The target is a monooxygenase from Chloroflexota, possibly a single domain of it.

Target sequence: MKLVNVATNPVVPTPDHTGASAQEIAGPLAGAKTCIVKLGVFEPGGKSIFHIHPRSEQILYVLEGELTFMDGQRNKFTAKPGQALFVPIGEEHAAFNLGSEKAVYVAVTAPPE

Starting binder sequence: SEEQRREIRRLRRRIRIVQRIIREVEAEGRNGEMPAEQAREIVAMLREMLAELRQELREAEAQ

This is the structural model for those sequences.
Amino acid sequence: MKLVNVATNPVVPTPDHTGASAQEIAGPLAGAKTCIVKLGVFEPGGKSIFHIHPRSEQILYVLEGELTFMDGQRNKFTAKPGQALFVPIGEEHAAFNLGSEKAVYVAVTAPPE
Amino acid sequence: SEEQRREIRRLRRRIRIVQRIIREVEAEGRNGEMPAEQAREIVAMLREMLAELRQELREAEAQ
Repeated sequence: MKLVNVATNPVVPTPDHTGASAQEIAGPLAGAKTCIVKLGVFEPGGKSIFHIHPRSEQILYVLEGELTFMDGQRNKFTAKPGQALFVPIGEEHAAFNLGSEKAVYVAVTAPPE
Repeated sequence: SEEQRREIRRLRRRIRIVQRIIREVEAEGRNGEMPAEQAREIVAMLREMLAELRQELREAEAQ
């Protein structure tokens, strides 16, 4: 087993996002094979485009701030600290930080994509 | 009350941020950084949220 110090892992801009970055919690650096777990940050006004994960489920668990999610059916959800959004395989979604403070969250993607 | 004034300030900040994001998404749709149809859909949903926030602000100011 490995103890992961997330704070020392590289901060990587999130693809297809503006104002969003993440550090690995569990992934290639740790030798994870069946999931990727990231500590993500959306700066105020940070956003993604609409996208899908064609083979993976995704869970986003909010630690600080708020994240607003939109799906392909015009539904909107705002997750606060202690709340999580579950995204089924192939479900279109976009995410936004509409607040004035950074949003911090844990993202689980399984299997890895 | 102080709680009411704090809520009004929170709503006004949220409105300003949503307005800024709308402008950014519109620009990204025009300049090709985002597919134009996707940008229009995001803006439409953000304008719905903006209308909701403005209604909340009116209600908070009326208390």

All structures and binding effects here are inferred by computation, not observed in experiments.

Trial 1. A variant replaces I with V at position 21 and M with F at position 45. Compared with the parent sequence, meaning the best binder so far, which is predicted to bind more tightly?

Result: The variant, which becomes the parent sequence. In helix 1, V21 touches target G45 as I21 did. In helix 2, M45 lay against target M70 and R74, whereas F45 reaches T68, M70, K76 and F96, although binder L46 loses contact with M70. The broad ring plausibly covers this patch of strands better, but neither replacement is tested alone.

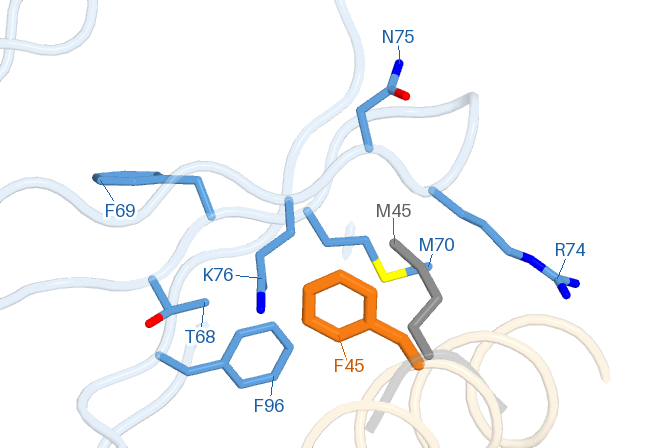
M to F at position 45 is shown with the old side chain gray, the new one orange, and target residues, including T68, M70, K76 and F96, blue. Only one of the repeated predictions is pictured each time, with dashes for its possible hydrogen bonds; the text goes by what most predictions agree on, which may be fewer bonds.

Trial 2. What is the likely effect of I to R at position 17?

Result: Likely a loss in binding, so the parent sequence stays. I17, in helix 1, rests on target loop residues L98 and S100. Arginine keeps L98 but trades S100 for P44. Other contacts shift too, with binder V21 leaving target G45 and binder L46 leaving L98. A long, charged side chain seems to suit this spot less than a compact hydrophobic one.

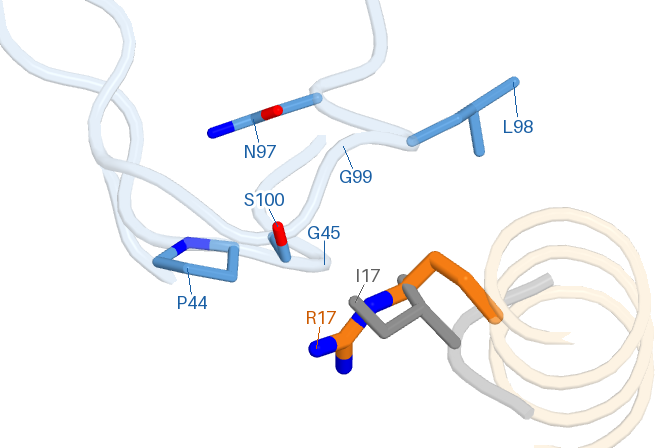
I to R at position 17 is shown with target P44, L98 and S100.

Trial 3. Is the interaction with the target likely to be reinforced by V to M at position 18?

Result: No, it is likely left as is, and V18 remains. Both side chains lie against target L98 from helix 1, and the longer methionine finds no additional partner.

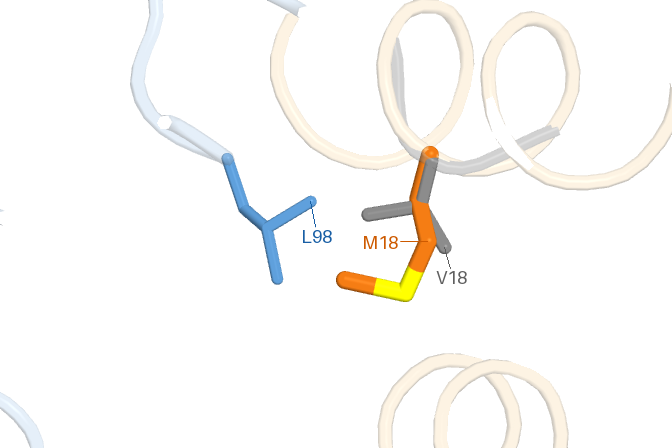
V to M at position 18 is shown with target L98.

Trial 4. A colleague thinks that A to S at position 44 makes the binder bind more poorly than the parent sequence. Do the predictions agree?

Result: No, predicted binding is comparable, and A44 stays. This helix 2 alanine only grazes target R74, and serine makes no lasting contact, so there is apparently little to lose.

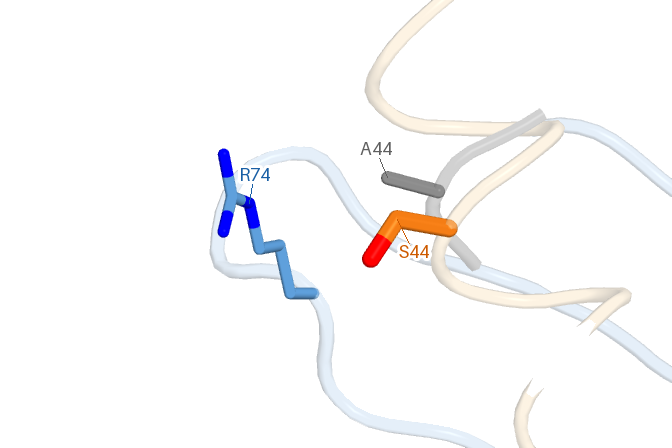
A to S at position 44 is shown with target R74.

Trial 5. Is the combined effect of R to Q at position 13 and E to M at position 28 on predicted affinity enhancing, neutral or detrimental?

Result: Detrimental, and neither is kept. Both sit in helix 1. Q13 retains arginine's contact with target S100 and adds a hydrogen bond to it. E28 formed a salt bridge with target K47, while uncharged M28 merely brushes K47 and I49. The lost charge pair is a plausible cause, though the two effects cannot be separated.

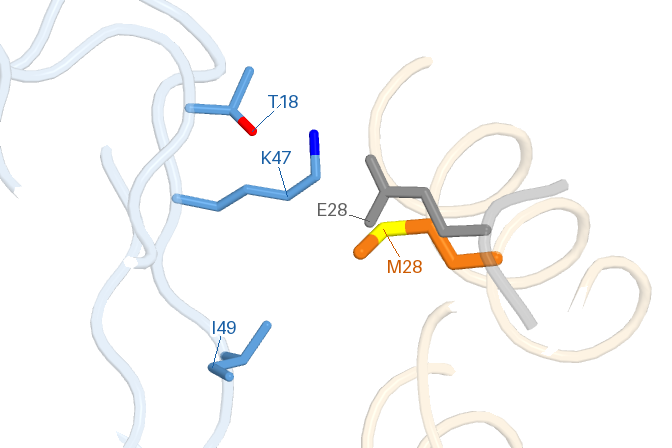
E to M at position 28 is shown with target T18, K47 and I49.

Trial 6. Which is expected to bind more tightly, the parent sequence or a variant with I to S at position 17 and F to Y at position 45?

Result: The parent sequence, which stands. S17 exchanges isoleucine's packing against target L98 and S100 for a hydrogen bond to the L98 backbone. Y45 keeps target M70 and K76, gains F50 and R74, and hydrogen bonds to the backbone of D71 and R74, but leaves T68 and F96. The new polar bonds may not repay the lost packing, and either replacement could be responsible.

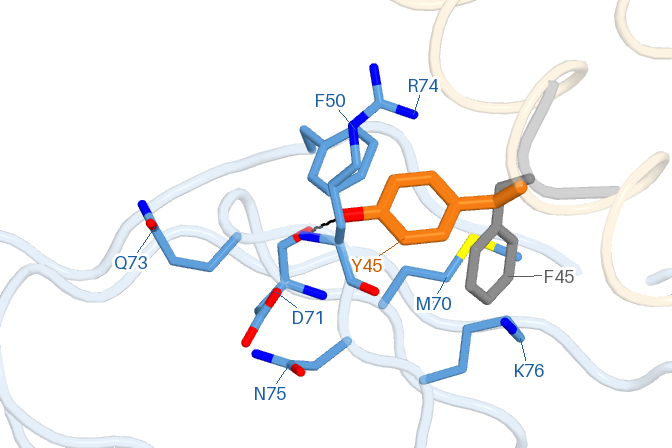
F to Y at position 45 is shown with target F50, M70, D71, R74 and K76.

Trial 7. What are R to N at position 13 and M to L at position 49 likely to do together?

Result: Likely no real change in binding, and neither is adopted. N13 only skims target S100, on which arginine rested. In helix 2, M49 lay against target T68, K76 and L98, whereas L49 lightly touches the last two. Binder F45 gains target R74, which might compensate, or the weakened contacts may simply matter little.

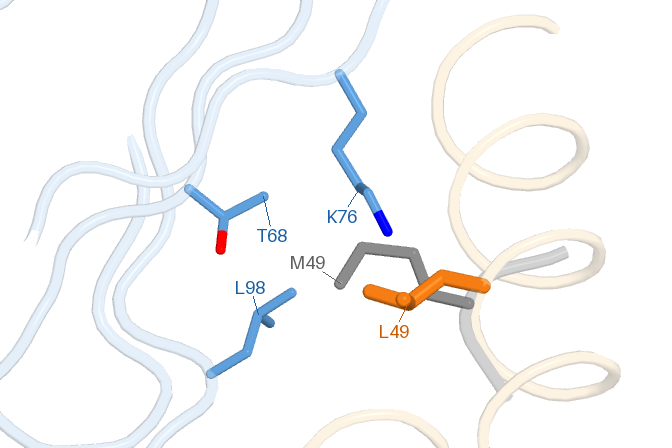
M to L at position 49 is shown with target T68, K76 and L98.

Trial 8. Is L to Y at position 46 likely to strengthen the interaction?

Result: No, it is likely to undermine it severely, so L46 stays. This helix 2 leucine sits against target L98. With tyrosine, the binder cannot be placed reliably on the target, leaving no new contacts to interpret. The bulky ring and its hydroxyl may not fit the space that leucine fills.

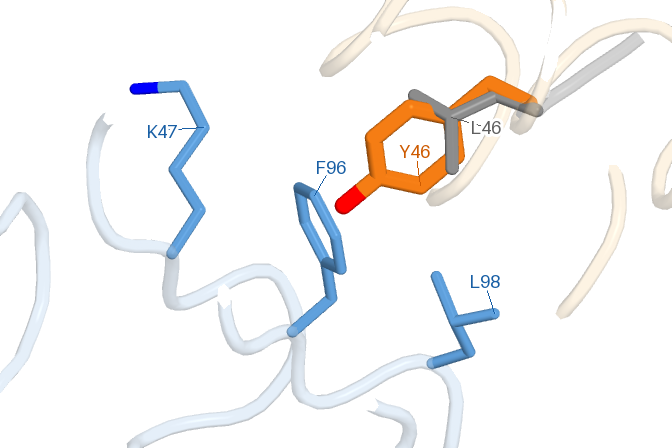
L to Y at position 46 is shown with target K47, F96 and L98.

Trial 9. A colleague expects poorer binding from R to D at position 14 with I to L at position 42. Is that the prediction?

Result: Yes, predicted binding is weaker, and both are dropped. R14, in helix 1, formed a salt bridge with target E66. Aspartate, which shares that residue's negative charge, only grazes target L98, G99 and S100. In helix 2, L42 keeps isoleucine's contact with target F96 and adds F50. The charge reversal is the likelier culprit, but it is not isolated.

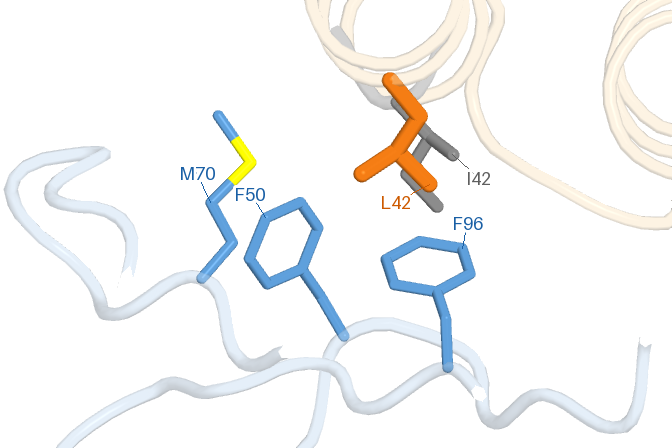
I to L at position 42 is shown with target F50, M70 and F96.

Trial 10. How should V to W at position 18 be classified for predicted affinity: enhancing, neutral or detrimental?

Result: Strongly detrimental, and V18 is retained. Tryptophan still touches target L98 and even hydrogen bonds to its backbone. However, binder I17 loses L98 and binder F45 loses target T68. Since flexible methionine is tolerated here, the large, rigid ring probably pushes neighbouring contacts out of place.

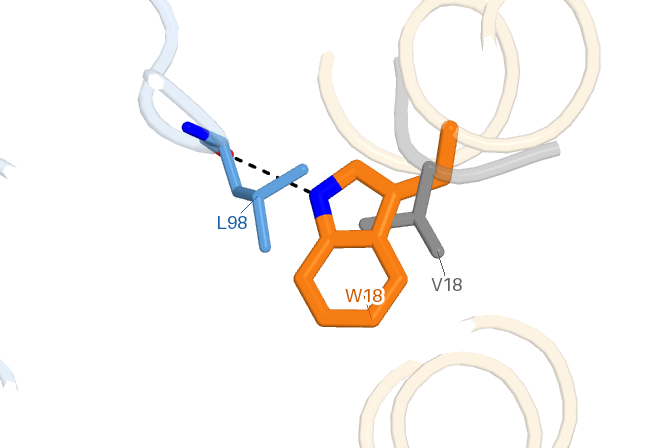
V to W at position 18 is shown with target L98.

Trial 11. Compare the parent sequence with a variant carrying I to M at position 42: which is predicted to hold the target more tightly?

Result: The variant, which is the new parent sequence. M42 lies against target F96, just as I42 did, so the visible gains are elsewhere. Binder V21 now reaches F96, while binder F45 touches target R74 and binder E41 forms a salt bridge with it. An unbranched, flexible side chain may let both helices settle more closely.

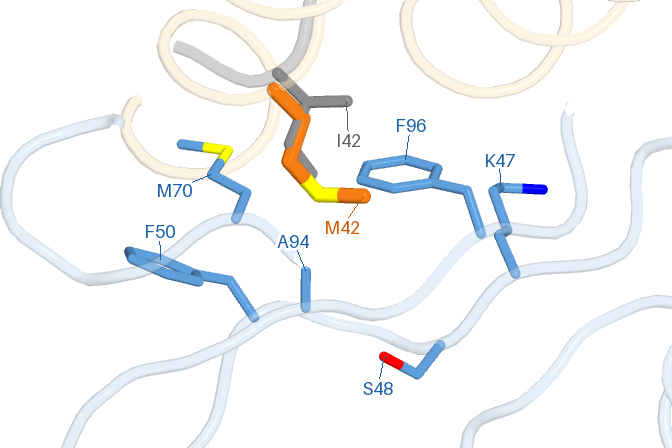
I to M at position 42 is shown with target F50, M70 and F96.

Trial 12. What is the likely effect of M to H at position 42 together with L to S at position 46?

Result: Likely a large loss in binding, so neither is kept. M42 and L46 both contacted target F96, and L46 also met L98. The variant has no dependable bound arrangement. Putting two polar residues against this hydrophobic patch plausibly removes its cover, though their separate shares are unknown.

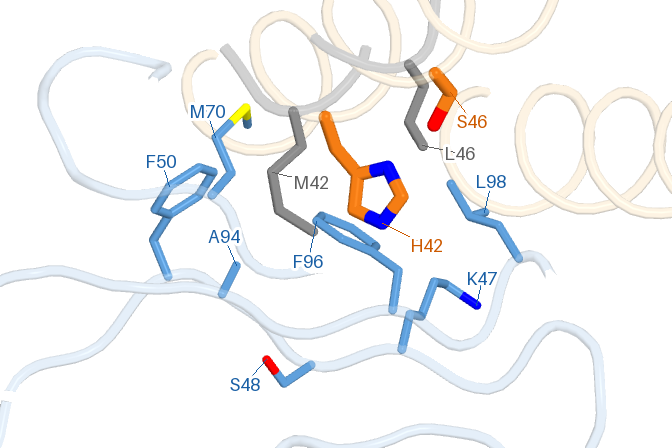
M to H at position 42 and L to S at position 46 are shown with target F50, M70, F96 and L98.

Trial 13. Is E to D at position 41 likely to reinforce the interface?

Result: No, binding is likely unchanged, and E41 stays. The shorter acid keeps the salt bridge from helix 2 to target R74, while binder E48 loses its own. One acidic partner may be enough for that arginine.

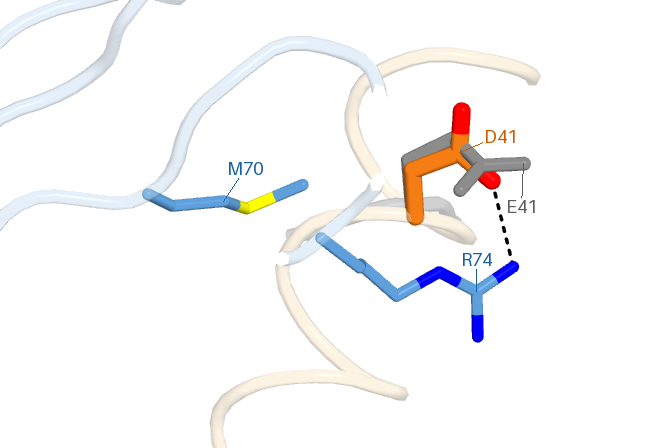
E to D at position 41 is shown with target M70 and R74.

Trial 14. Is a colleague justified in expecting weaker binding from Q to E at position 38?

Result: No, the two are predicted to bind similarly, and Q38 remains. Both lie against target F50 from helix 2, suggesting that their shared shape matters more than charge. Binder M42 picks up target I49 and F50 without evident benefit.

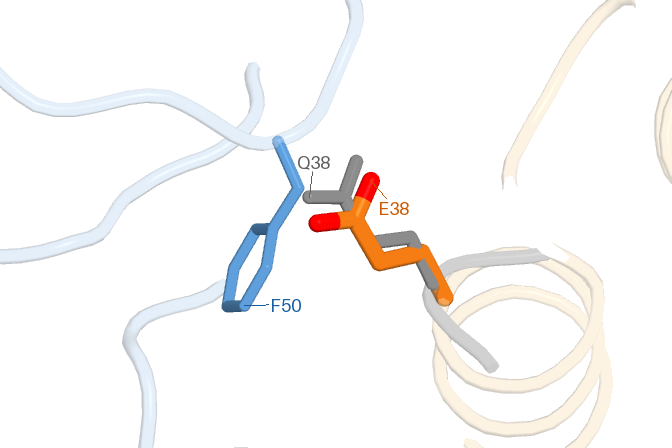
Q to E at position 38 is shown with target F50.

Trial 15. Are I to F at position 17 and E to R at position 48, taken together, predicted to be enhancing, neutral or detrimental?

Result: Strongly detrimental, and the parent sequence holds. I17 rested on target L98 and S100, and E48, in helix 2, paired with target R74. No trustworthy complex emerges for the variant. The ring could crowd the target loop, and R48 could be repelled by R74; either or both may be responsible.

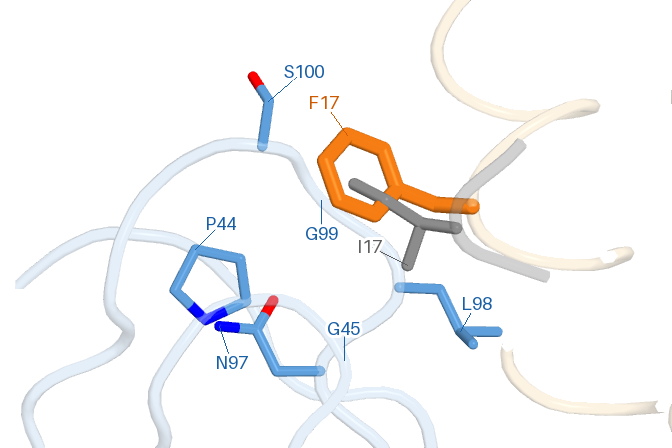
I to F at position 17 is shown with target P44, L98 and S100.

Trial 16. Which is expected to bind more tightly, the parent sequence or the variant with V to T at position 18?

Result: Neither; they look equivalent, so valine stays. Threonine has only glancing contact with target L98, while binder R13 gains a hydrogen bond to target S100. With methionine tolerated and tryptophan not, this position seems more sensitive to bulk than to modest polarity.

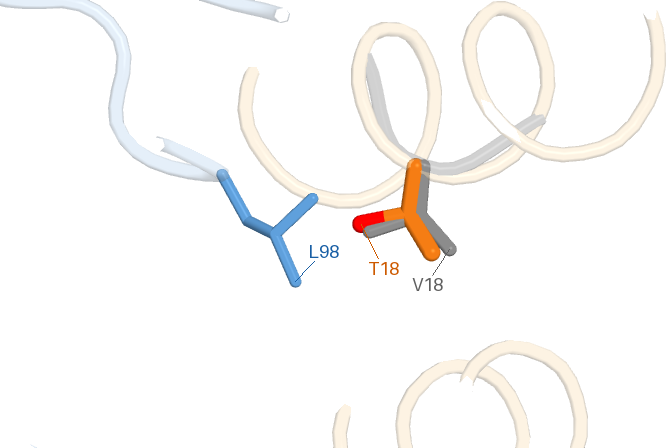
V to T at position 18 is shown with target L98.

Trial 17. What is likely to follow from I to M at position 17 with L to Y at position 46?

Result: Likely a large loss in binding, and both are discarded. I17 contacted target L98 and S100, and L46 contacted F96 and L98, but the variant cannot be positioned with confidence. Y46 alone had the same effect in trial 8, so it probably suffices here, leaving the effect of M17 unknown.

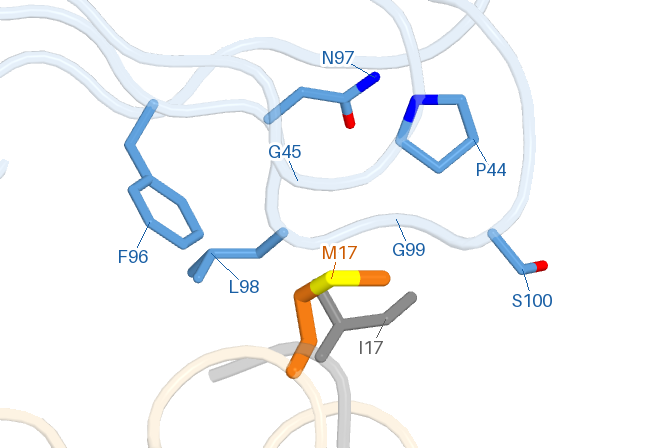
I to M at position 17 is shown with target P44, F96, L98 and S100.

Trial 18. Is the interaction likely to be reinforced by R to E at position 10?

Result: Yes, likely reinforced, and the variant becomes the parent sequence. R10, in helix 1, had no persistent target contact, whereas E10 hydrogen bonds to target S100. The carboxylate plausibly adds a polar anchor at the edge of the interface without sacrificing any packing.

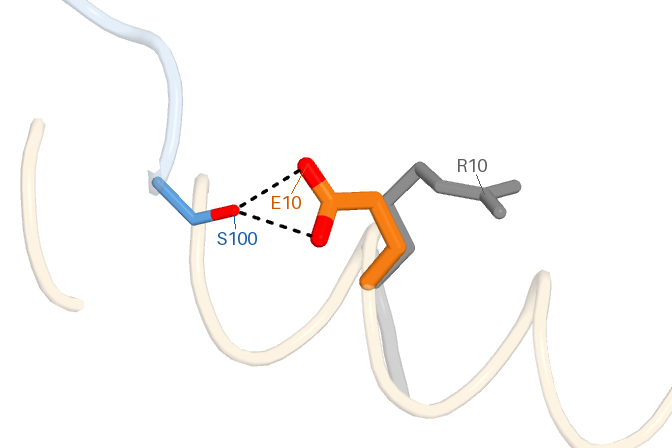
R to E at position 10 is shown with target S100.

This last variant is the best overall, with a confidently modelled interface and far better predicted binding than the start. It carries R to E at position 10, I to V at position 21, I to M at position 42 and M to F at position 45.

Final binder sequence: SEEQRREIRELRRRIRIVQRVIREVEAEGRNGEMPAEQAREMVAFLREMLAELRQELREAEAQ

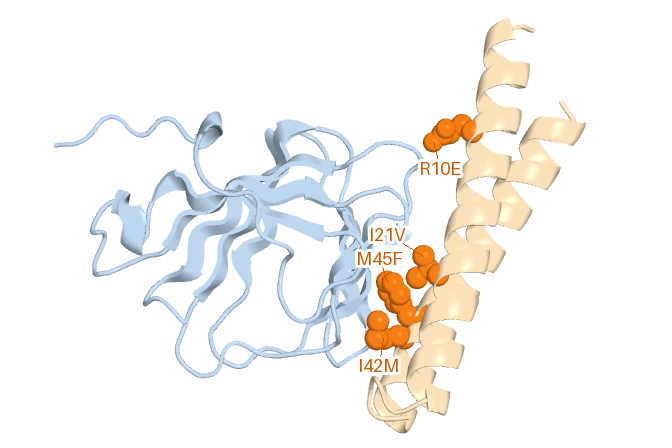
The whole final complex is shown with the target pale blue, the binder pale orange, and side chains that differ from the start as orange spheres.

The predictions favor a binder that covers target F96 and L98 with well-fitted hydrophobic side chains: isoleucine at 17, valine at 18 and 21, methionine at 42 and leucine at 46. Beside them, binder F45 spans target T68, M70, R74, K76 and F96, though its advantage appears only alongside V21.

Around this core, the favored design matches the target's charges. Binder R14 pairs with target E66, binder E24 and E28 with K47, binder E48 with R74, and binder E52 with K76, while binder E10 hydrogen bonds to target S100. Binder positions 13, 38, 41, 44 and 49 tolerate conservative changes.

The predictions disfavor arginine at 17, tryptophan at 18 and tyrosine at 46. Less certainly, because the evidence comes from paired replacements, they disfavor making the core polar or removing or reversing the charges at 14, 28 and 48. An extra hydrogen bond appears most useful where it costs no existing packing.